# Reading a minibinder's interface with Ala-tRNA(Pro) hydrolase

The target, Ala-tRNA(Pro) hydrolase from Bacillota: MLTKQELYTLLDRQRIAYEVVEHPAVYTMEEMDALNLPGPDRVLKNLFLRDDKRRNYYLVSLPGWKQLDLKTLRQRLSSRPLSFAKPEELEGMLHLKPGHVTPLAVLNDESQSVTVVFETSLIGETVGVHPLENTATVFLAANDLIEMIRAHGNPVIQCEL

The starting 70-residue minibinder: MKIVTLEQVKRALKLFRAKGYDTFYSEKDDAYYVVGISGVAANFVKRGELYVAEPIAPEDEIARRILEAV

This is the structural model for those sequences.
């Protein structure tokens, strides 16, 4: 499992520009807003979903202010009915504790089986994501994040949610 | 693990939404989900006419306080 420090080392080695802000643990956009971070509108909401057959897993990232509609997502993906993945699936596949979902965790996905879904409004923007811990926020270009995920081997879908 | 009525669930969901969480109902799972920016924080799973309230992200103090008050 990657640590926060190993992730920063990876970003440095890949010449990816990023800014880190350390903070107390946060779980909602309202907690995030209270921290007065740069660019609170750019912090992502991240959800770990699966289909009803437990065959396909999706890590979905969208603007933190936006509410995901699972029916819309199912239609965009042409998937089977979707549910939230169980805590044991999160820990087993991504090595994350509940409440720590981040697209960077797919770097822990050894089978590259999780499909990452980015809401199209994020493309070309700077985004904020947790560096495998919810006590810091990393701001980086969404396009760099997507390229890291693709280089790791995970499928990436961009769609309007 | 706390056993609650549907009316208690509805009140809790309203409090969660007021604190910035999203809430979802899954007919398939017969459960209500409370979701923060980094995934599921809590759920309420139907057992008969009552619900089991479960803290999914135990380090989330806001969710814990709401569940304790249910």
């Amino acid at each position: 499992m990657l640590t926060k420090q190993e992730l920063y080392t990876l970003l440095d080695r890949q010449r990816i520009a990023y800014e880190v802000v350390e903070h107390p643990a946060v779980y909602t956009m309202e907690e995030m807003d209270a921290l007065n971070l740069p660019g609170p509108d750019r912090v992502l909401k991240n959800l770990f979903l699966r289909d009803d057959k437990r065959r396909n897993y999706y890590l979905v990232s969208l603007p933190g202010w936006k509410q995901l509609d699972l029916k819309t997502l199912r239609q965009r993906l042409s998937s089977r009915p979707l549910s939230f993945a169980k805590p044991e699936e999160l820990e087993g596949m991504l090595h994350l504790k509940p409440g720590h979902v981040t697209p960077l965790a797919v770097l822990n996905d050894e089978s590259q089986s999780v499909t990452v879904v980015f809401e199209t409004s994020l493309i070309g923007e700077t985004v904020g994501v947790h560096p495998l811990e919810n006590t810091a926020t990393v701001f980086l270009a969404a396009n760099d994040l997507i390229e890291m995920i693709r280089a790791h081997g995970n499928p990436v879908i961009q769609c309007e949610l | 693990m706390k056993i609650v009525t549907l009316e208690q669930v509805k009140r809790a969901l309203k409090l969660f939404r007021a604190k910035g969480y999203d809430t979802f109902y899954s007919e398939k799972d017969d459960a209500y989900y409370v979701v923060g920016i980094s995934g599921v924080a809590a759920n309420f799973v139907k057992r008969g006419e009552l619900y089991v309230a479960e803290p999914i992200a135990p380090e989330d103090e806001i969710a814990r306080r709401i569940l304790e008050a249910v």

The site spans the target's Tyr27 to Glu31 stretch, strands bearing Lys45, Asn46 and Phe84, and a loop from Lys97 to Val101. All structures and outcomes here are computed, not measured, so real binding may differ.

Each trial is compared with the working design, the best variant so far. Residues belong to the binder unless marked as the target's.

## The helices and loops facing the target's Tyr27 to Glu31

Trial 1 puts arginine in place of Lys19, a first-helix residue that grazes target Thr28 and Glu30. Predicted binding is essentially unchanged. Arginine keeps both the positive charge and the marginal contact.

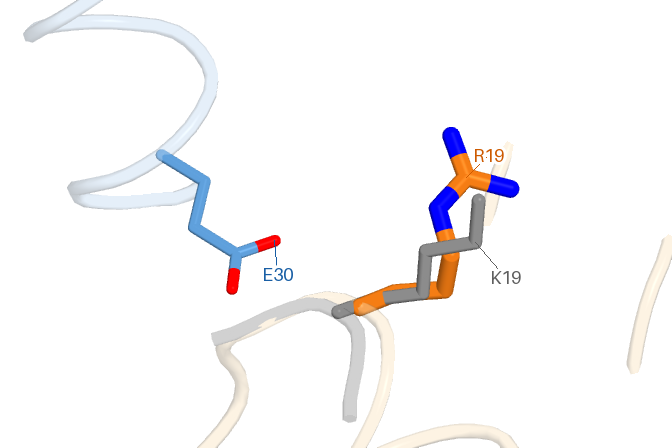
Arginine in place of Lys19 near target Glu30, with the old side chain gray, the new one orange and the target residue blue. In every panel, a dashed line is a polar contact in that particular model; the discussion ignores those that don't recur across predictions.

Trial 2 tries histidine in place of neighboring Ala18, which hardly reaches target Glu30. The calculation has no preference. The larger ring engages the target no more closely.

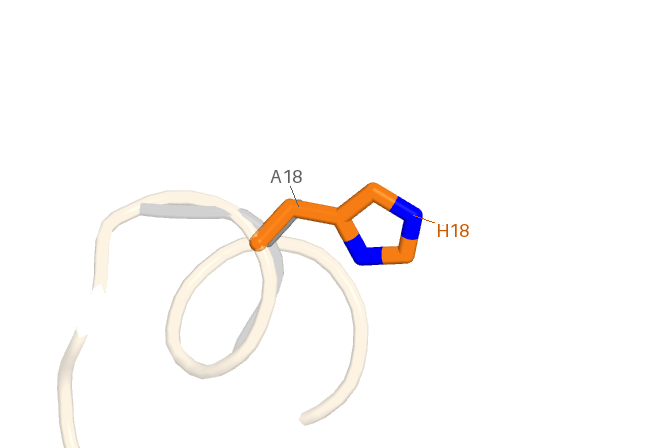
Histidine in place of Ala18, with no target residue near enough to draw.

Trial 3 combines arginine in place of Glu59, a loop residue salt-bridged to target Lys97, with valine in place of Ile62, which rests against target Glu31 from the second helix. Predicted binding is weaker. Arg59 only brushes target Tyr27, and Val62 scarcely meets target Glu31. The lost charge pair and the reduced packing may both contribute.

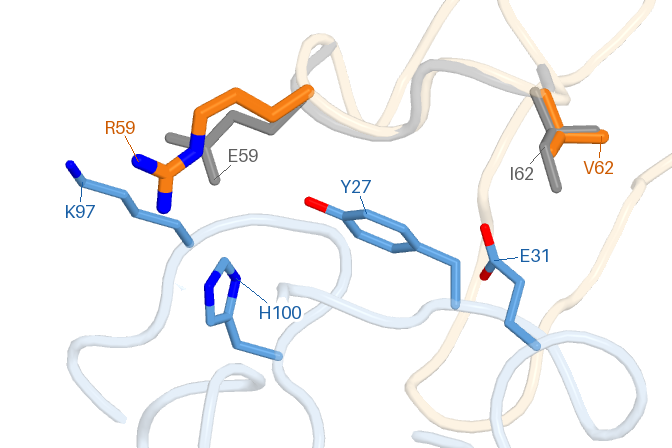
Arginine in place of Glu59 and valine in place of Ile62, with target Tyr27, Glu31, Lys97 and His100.

Trial 4 sets serine in place of Tyr21, a loop residue lying against target Thr28. The calculation disfavors it. Serine makes little contact there, and a new salt bridge and backbone hydrogen bond from Lys19 to target Glu30 apparently cannot replace the ring's packing.

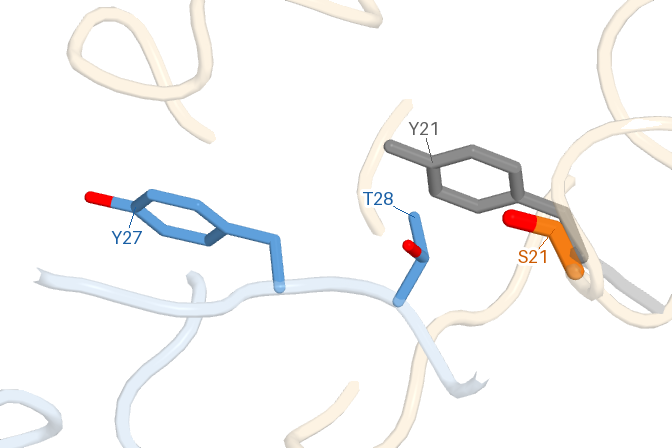
Serine in place of Tyr21, beside target Tyr27 and Thr28.

## The strands and the central loop

Trial 5 has lysine in place of Tyr33, which meets target Phe84 from the third strand, and tryptophan in place of Asp60, a loop residue against target Tyr27. The pair is predicted to destabilize the complex greatly. Lys33 still touches target Phe84, but Trp60 finds no steady partner, and Glu59's salt bridge and Ile62's packing disappear. Either substitution could be responsible.

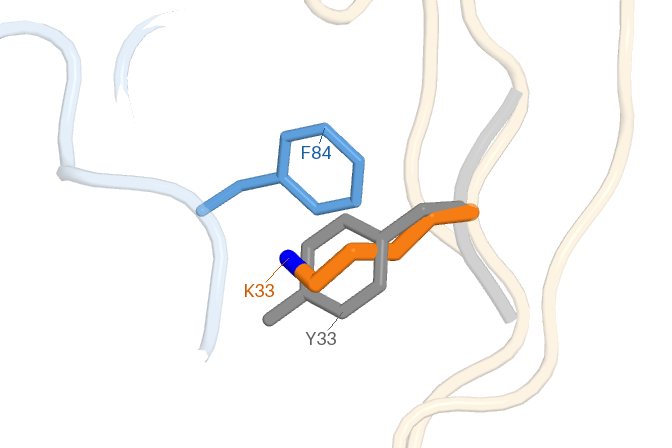
Lysine in place of Tyr33, beside target Phe84.

Trial 6 uses asparagine in place of Asp22, a second-strand residue that forms a salt bridge with target Lys45 and touches target Gln67. Predicted binding weakens. Asparagine offers only a hydrogen bond to that lysine. Because the two side chains are nearly the same shape, the missing charge is the likely cause.

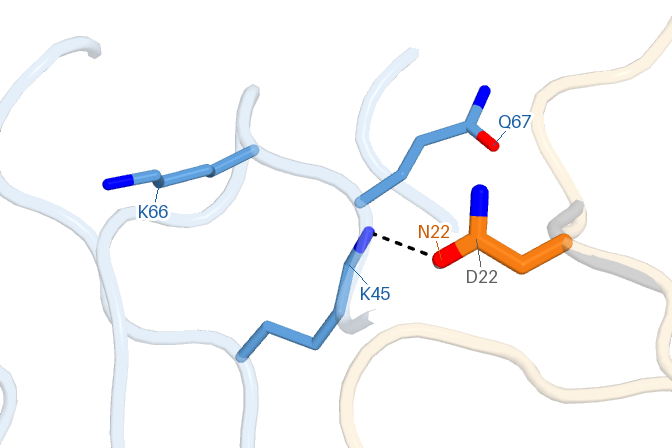
Asparagine in place of Asp22, with target Lys45, Lys66 and Gln67.

Trial 7 pairs tryptophan in place of Ile37 with arginine in place of Glu59, the partner of target Lys97. Ile37, in the central loop, lies along target Tyr27, Thr28 and Met29 and makes backbone hydrogen bonds with target Tyr27 and Asn46. The combination is disfavored by the calculation. Trp37 contacts target Val26, Met29, Met32 and His130 but loses the backbone bond to target Tyr27, to which Arg59 now hydrogen-bonds. The bulky ring may shift the loop, though the lost salt bridge could matter as much.

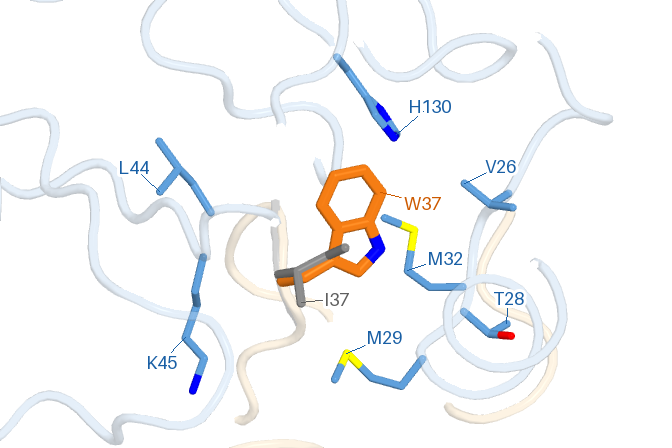
Tryptophan in place of Ile37, among target Val26, Met29, Met32 and His130.

## Around the second helix

Trial 8 introduces leucine in place of Pro58, a loop residue with no steady target contact, and threonine in place of Ile62, which leans on target Glu31. Predicted binding is stronger, and both substitutions enter the working design. Leu58 also lacks a steady partner, while Thr62 hydrogen-bonds to target Glu31, even as Asp60 comes close to that like charge. A hydroxyl plausibly suits a carboxylate better than a hydrocarbon does, but an indirect contribution from Leu58 cannot be excluded.

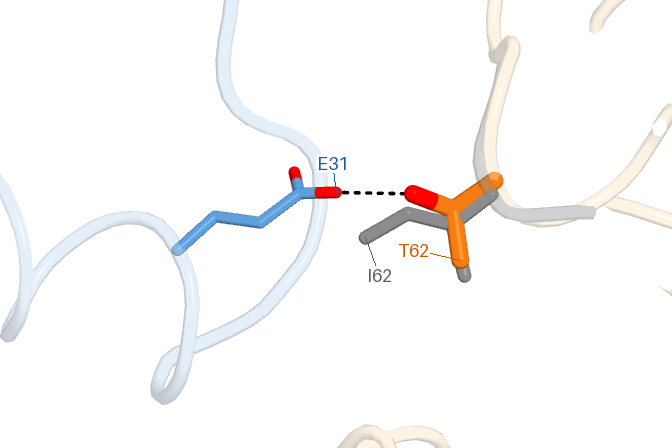
Threonine in place of Ile62, beside target Glu31.

Trial 9 puts leucine in place of Ile56 and methionine in place of Ala57. Both original loop residues touch target Pro98, and Ile56 also reaches target Pro87. Together they are predicted to destabilize the complex. Leu56 retains only target Pro87, while Met57 spreads over target Tyr27, Pro98 and Gly99. The original shapes may simply fit these prolines better.

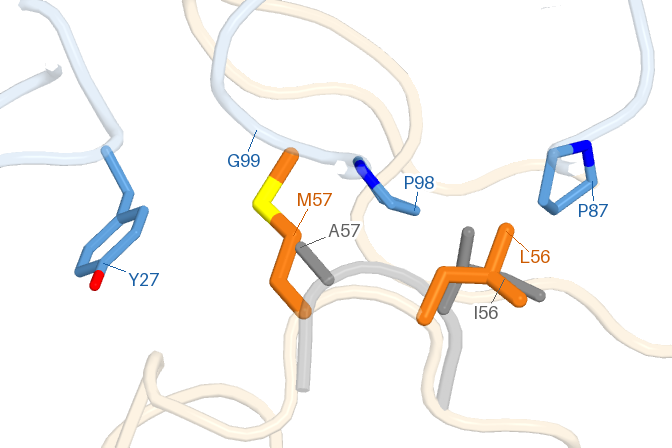
Leucine in place of Ile56 and methionine in place of Ala57, with target Tyr27, Pro87, Pro98 and Gly99.

## Opposite the target's Thr28

Trial 10 reverses a charge, with glutamate in place of Lys19 at the fringe of target Thr28 and Glu30. Predicted binding stays about level. Glutamate is equally peripheral, which probably explains why charge matters so little here.

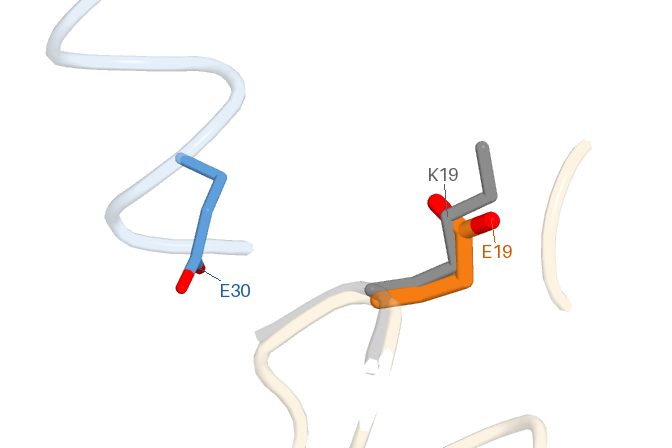
Glutamate in place of Lys19, near target Glu30.

Trial 11 tests proline in place of Ile37, whose backbone bonds to target Tyr27 and Asn46. The result is weaker predicted binding. Proline preserves the packing partners but loses the backbone bond to target Tyr27, as tryptophan did. Hydrogen bonds from Ser38 to target His130 and from Asp29 to target Ser83 also go. Proline has no backbone NH to donate, a likely handicap where main chains pair.

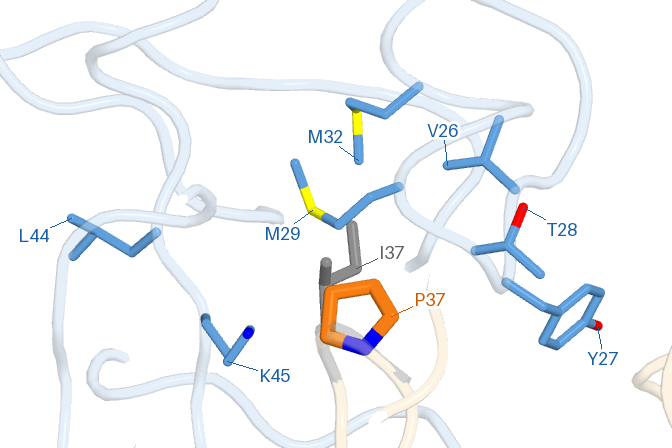
Proline in place of Ile37, alongside target Tyr27, Thr28 and Met29.

## The loops across the binding face

Trial 12 places valine in place of Lys28, a loop residue that touches target Asp52 and forms a salt bridge with it. The substitution is predicted to stabilize the complex and joins the working design. Valine nestles against target Asp52, Pro81 and Ser83, and Ser26 gains a hydrogen bond to that serine. Compact packing seems worth more here than a flexible lysine's charge pair.

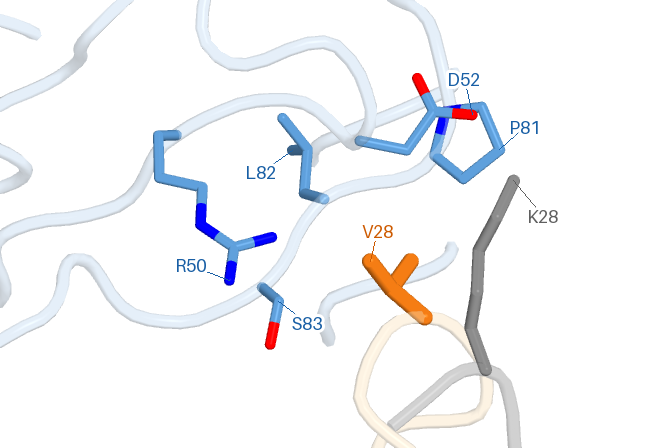
Valine in place of Lys28, with target Asp52, Pro81 and Ser83.

Trial 13 has isoleucine in place of both Lys19, which skims target Thr28 and Glu30, and Asp60, which rests on target Tyr27 near target Glu31. The calculation disfavors the pair. Ile19 stays peripheral and Ile60 keeps the tyrosine contact, but Glu59's salt bridge and Thr62's hydrogen bond vanish. Given the tolerance at position 19, position 60 is the likelier cause.

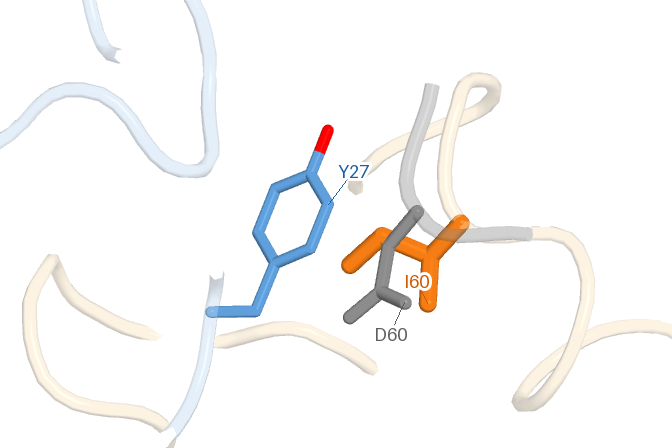
Isoleucine in place of Asp60, beside target Tyr27.

Trial 14 combines glutamine in place of Asp22, the salt-bridge partner of target Lys45, with phenylalanine in place of Gly39, whose backbone bonds to target Asn46 from the central loop. Predicted binding is much weaker. Gln22 hydrogen-bonds to target Lys45 and the backbone of target Leu68. Phe39 trades its backbone bond for contact with target Tyr27, Pro98 and Gly99, while Ser38 loses its hold on target Gly99 and His100. Crowding of the loop probably compounds the loss of charge, although the effects are not separated.

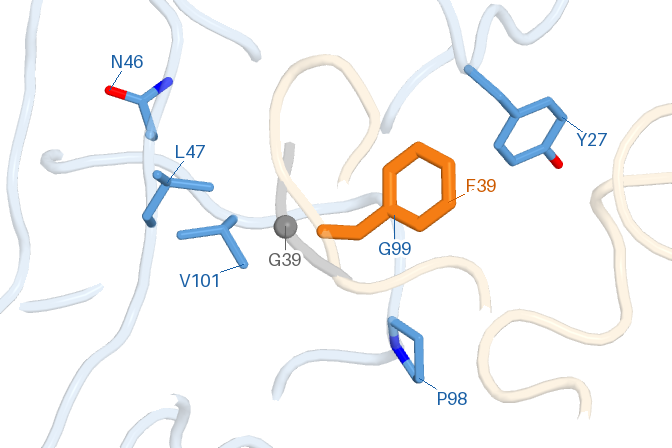
Phenylalanine in place of Gly39, among target Tyr27, Asn46, Pro98 and Gly99.

Trial 15 tries isoleucine in place of Val28, which sits against target Asp52, Pro81 and Ser83. The calculation finds little difference, so valine stays. Isoleucine keeps those contacts and adds target Leu82, suggesting that either branched side chain covers the patch adequately.

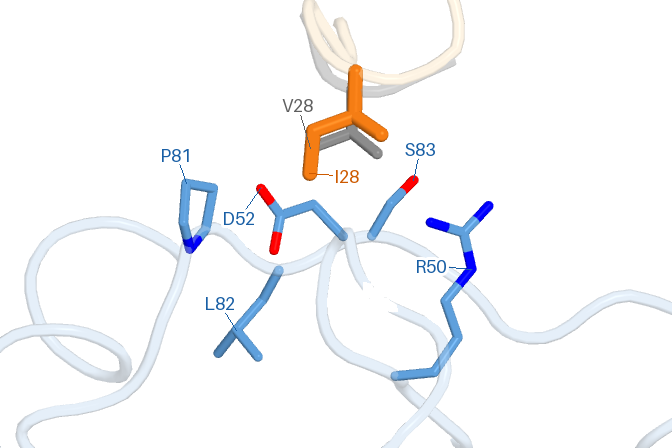
Isoleucine in place of Val28, with target Asp52, Pro81, Leu82 and Ser83.

Trial 16 sets phenylalanine in place of Asp60, which touches target Tyr27 close to the like-charged target Glu31. It is predicted to destabilize the complex. The ring still meets the tyrosine, but Thr62's hydrogen bond and Ser38's contact with target Val101 are lost. Despite the possible repulsion, aspartate may help hold its neighbors in position, which would fit the tryptophan and isoleucine variants too.

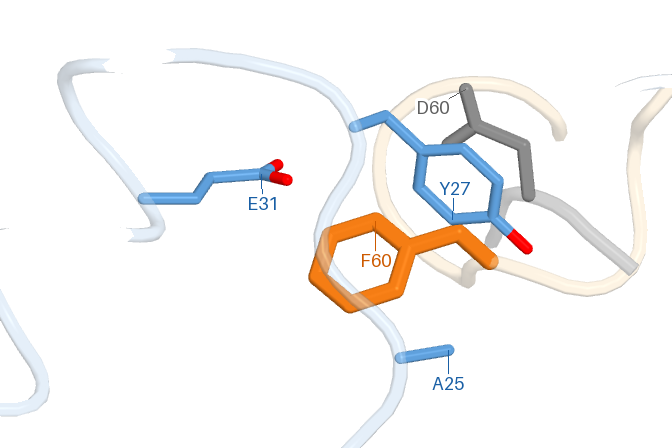
Phenylalanine in place of Asp60, with target Ala25, Tyr27 and Glu31.

## The whole interface

The best design of the series has valine in place of Lys28, leucine in place of Pro58 and threonine in place of Ile62. Its predicted binding is much stronger than the starting design's, and its interface is modelled with confidence.

Its sequence: MKIVTLEQVKRALKLFRAKGYDTFYSEVDDAYYVVGISGVAANFVKRGELYVAEPIALEDETARRILEAV

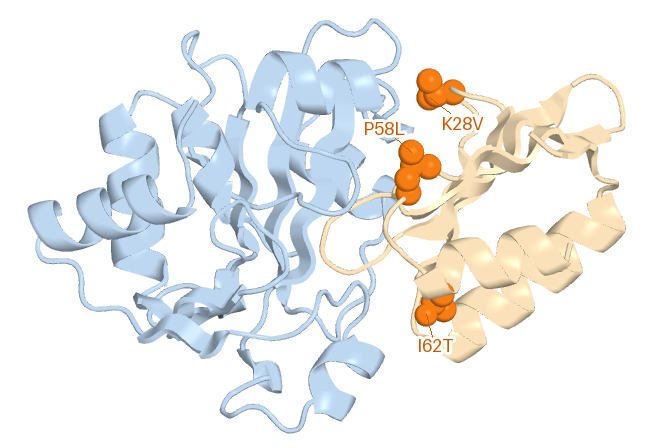
The whole complex, with the target pale blue, the binder pale orange and side chains that differ from the start as orange spheres.

The predictions favor a central loop of Ile37, Ser38 and Gly39 whose backbone pairs with target Tyr27, Asn46, His100 and Val101. Around it, Phe24, Tyr33, Val35 and Val40 give target Phe84 a nonpolar cover, Tyr21 lays a ring against target Thr28, and Ile56 and Ala57 fit the target's prolines. Acidic residues at 22 and 59 complement target Lys45 and Lys97.

The calculation also prefers a branched nonpolar residue at 28, aspartate at 60, and threonine at 62, tested only together with Leu58. Positions 18 and 19 are indifferent to the substitutions tried. The predictions argue against bulk or proline in the central loop, removing the acids that face the target's lysines, shrinking Tyr21, and putting a large nonpolar side chain at 60.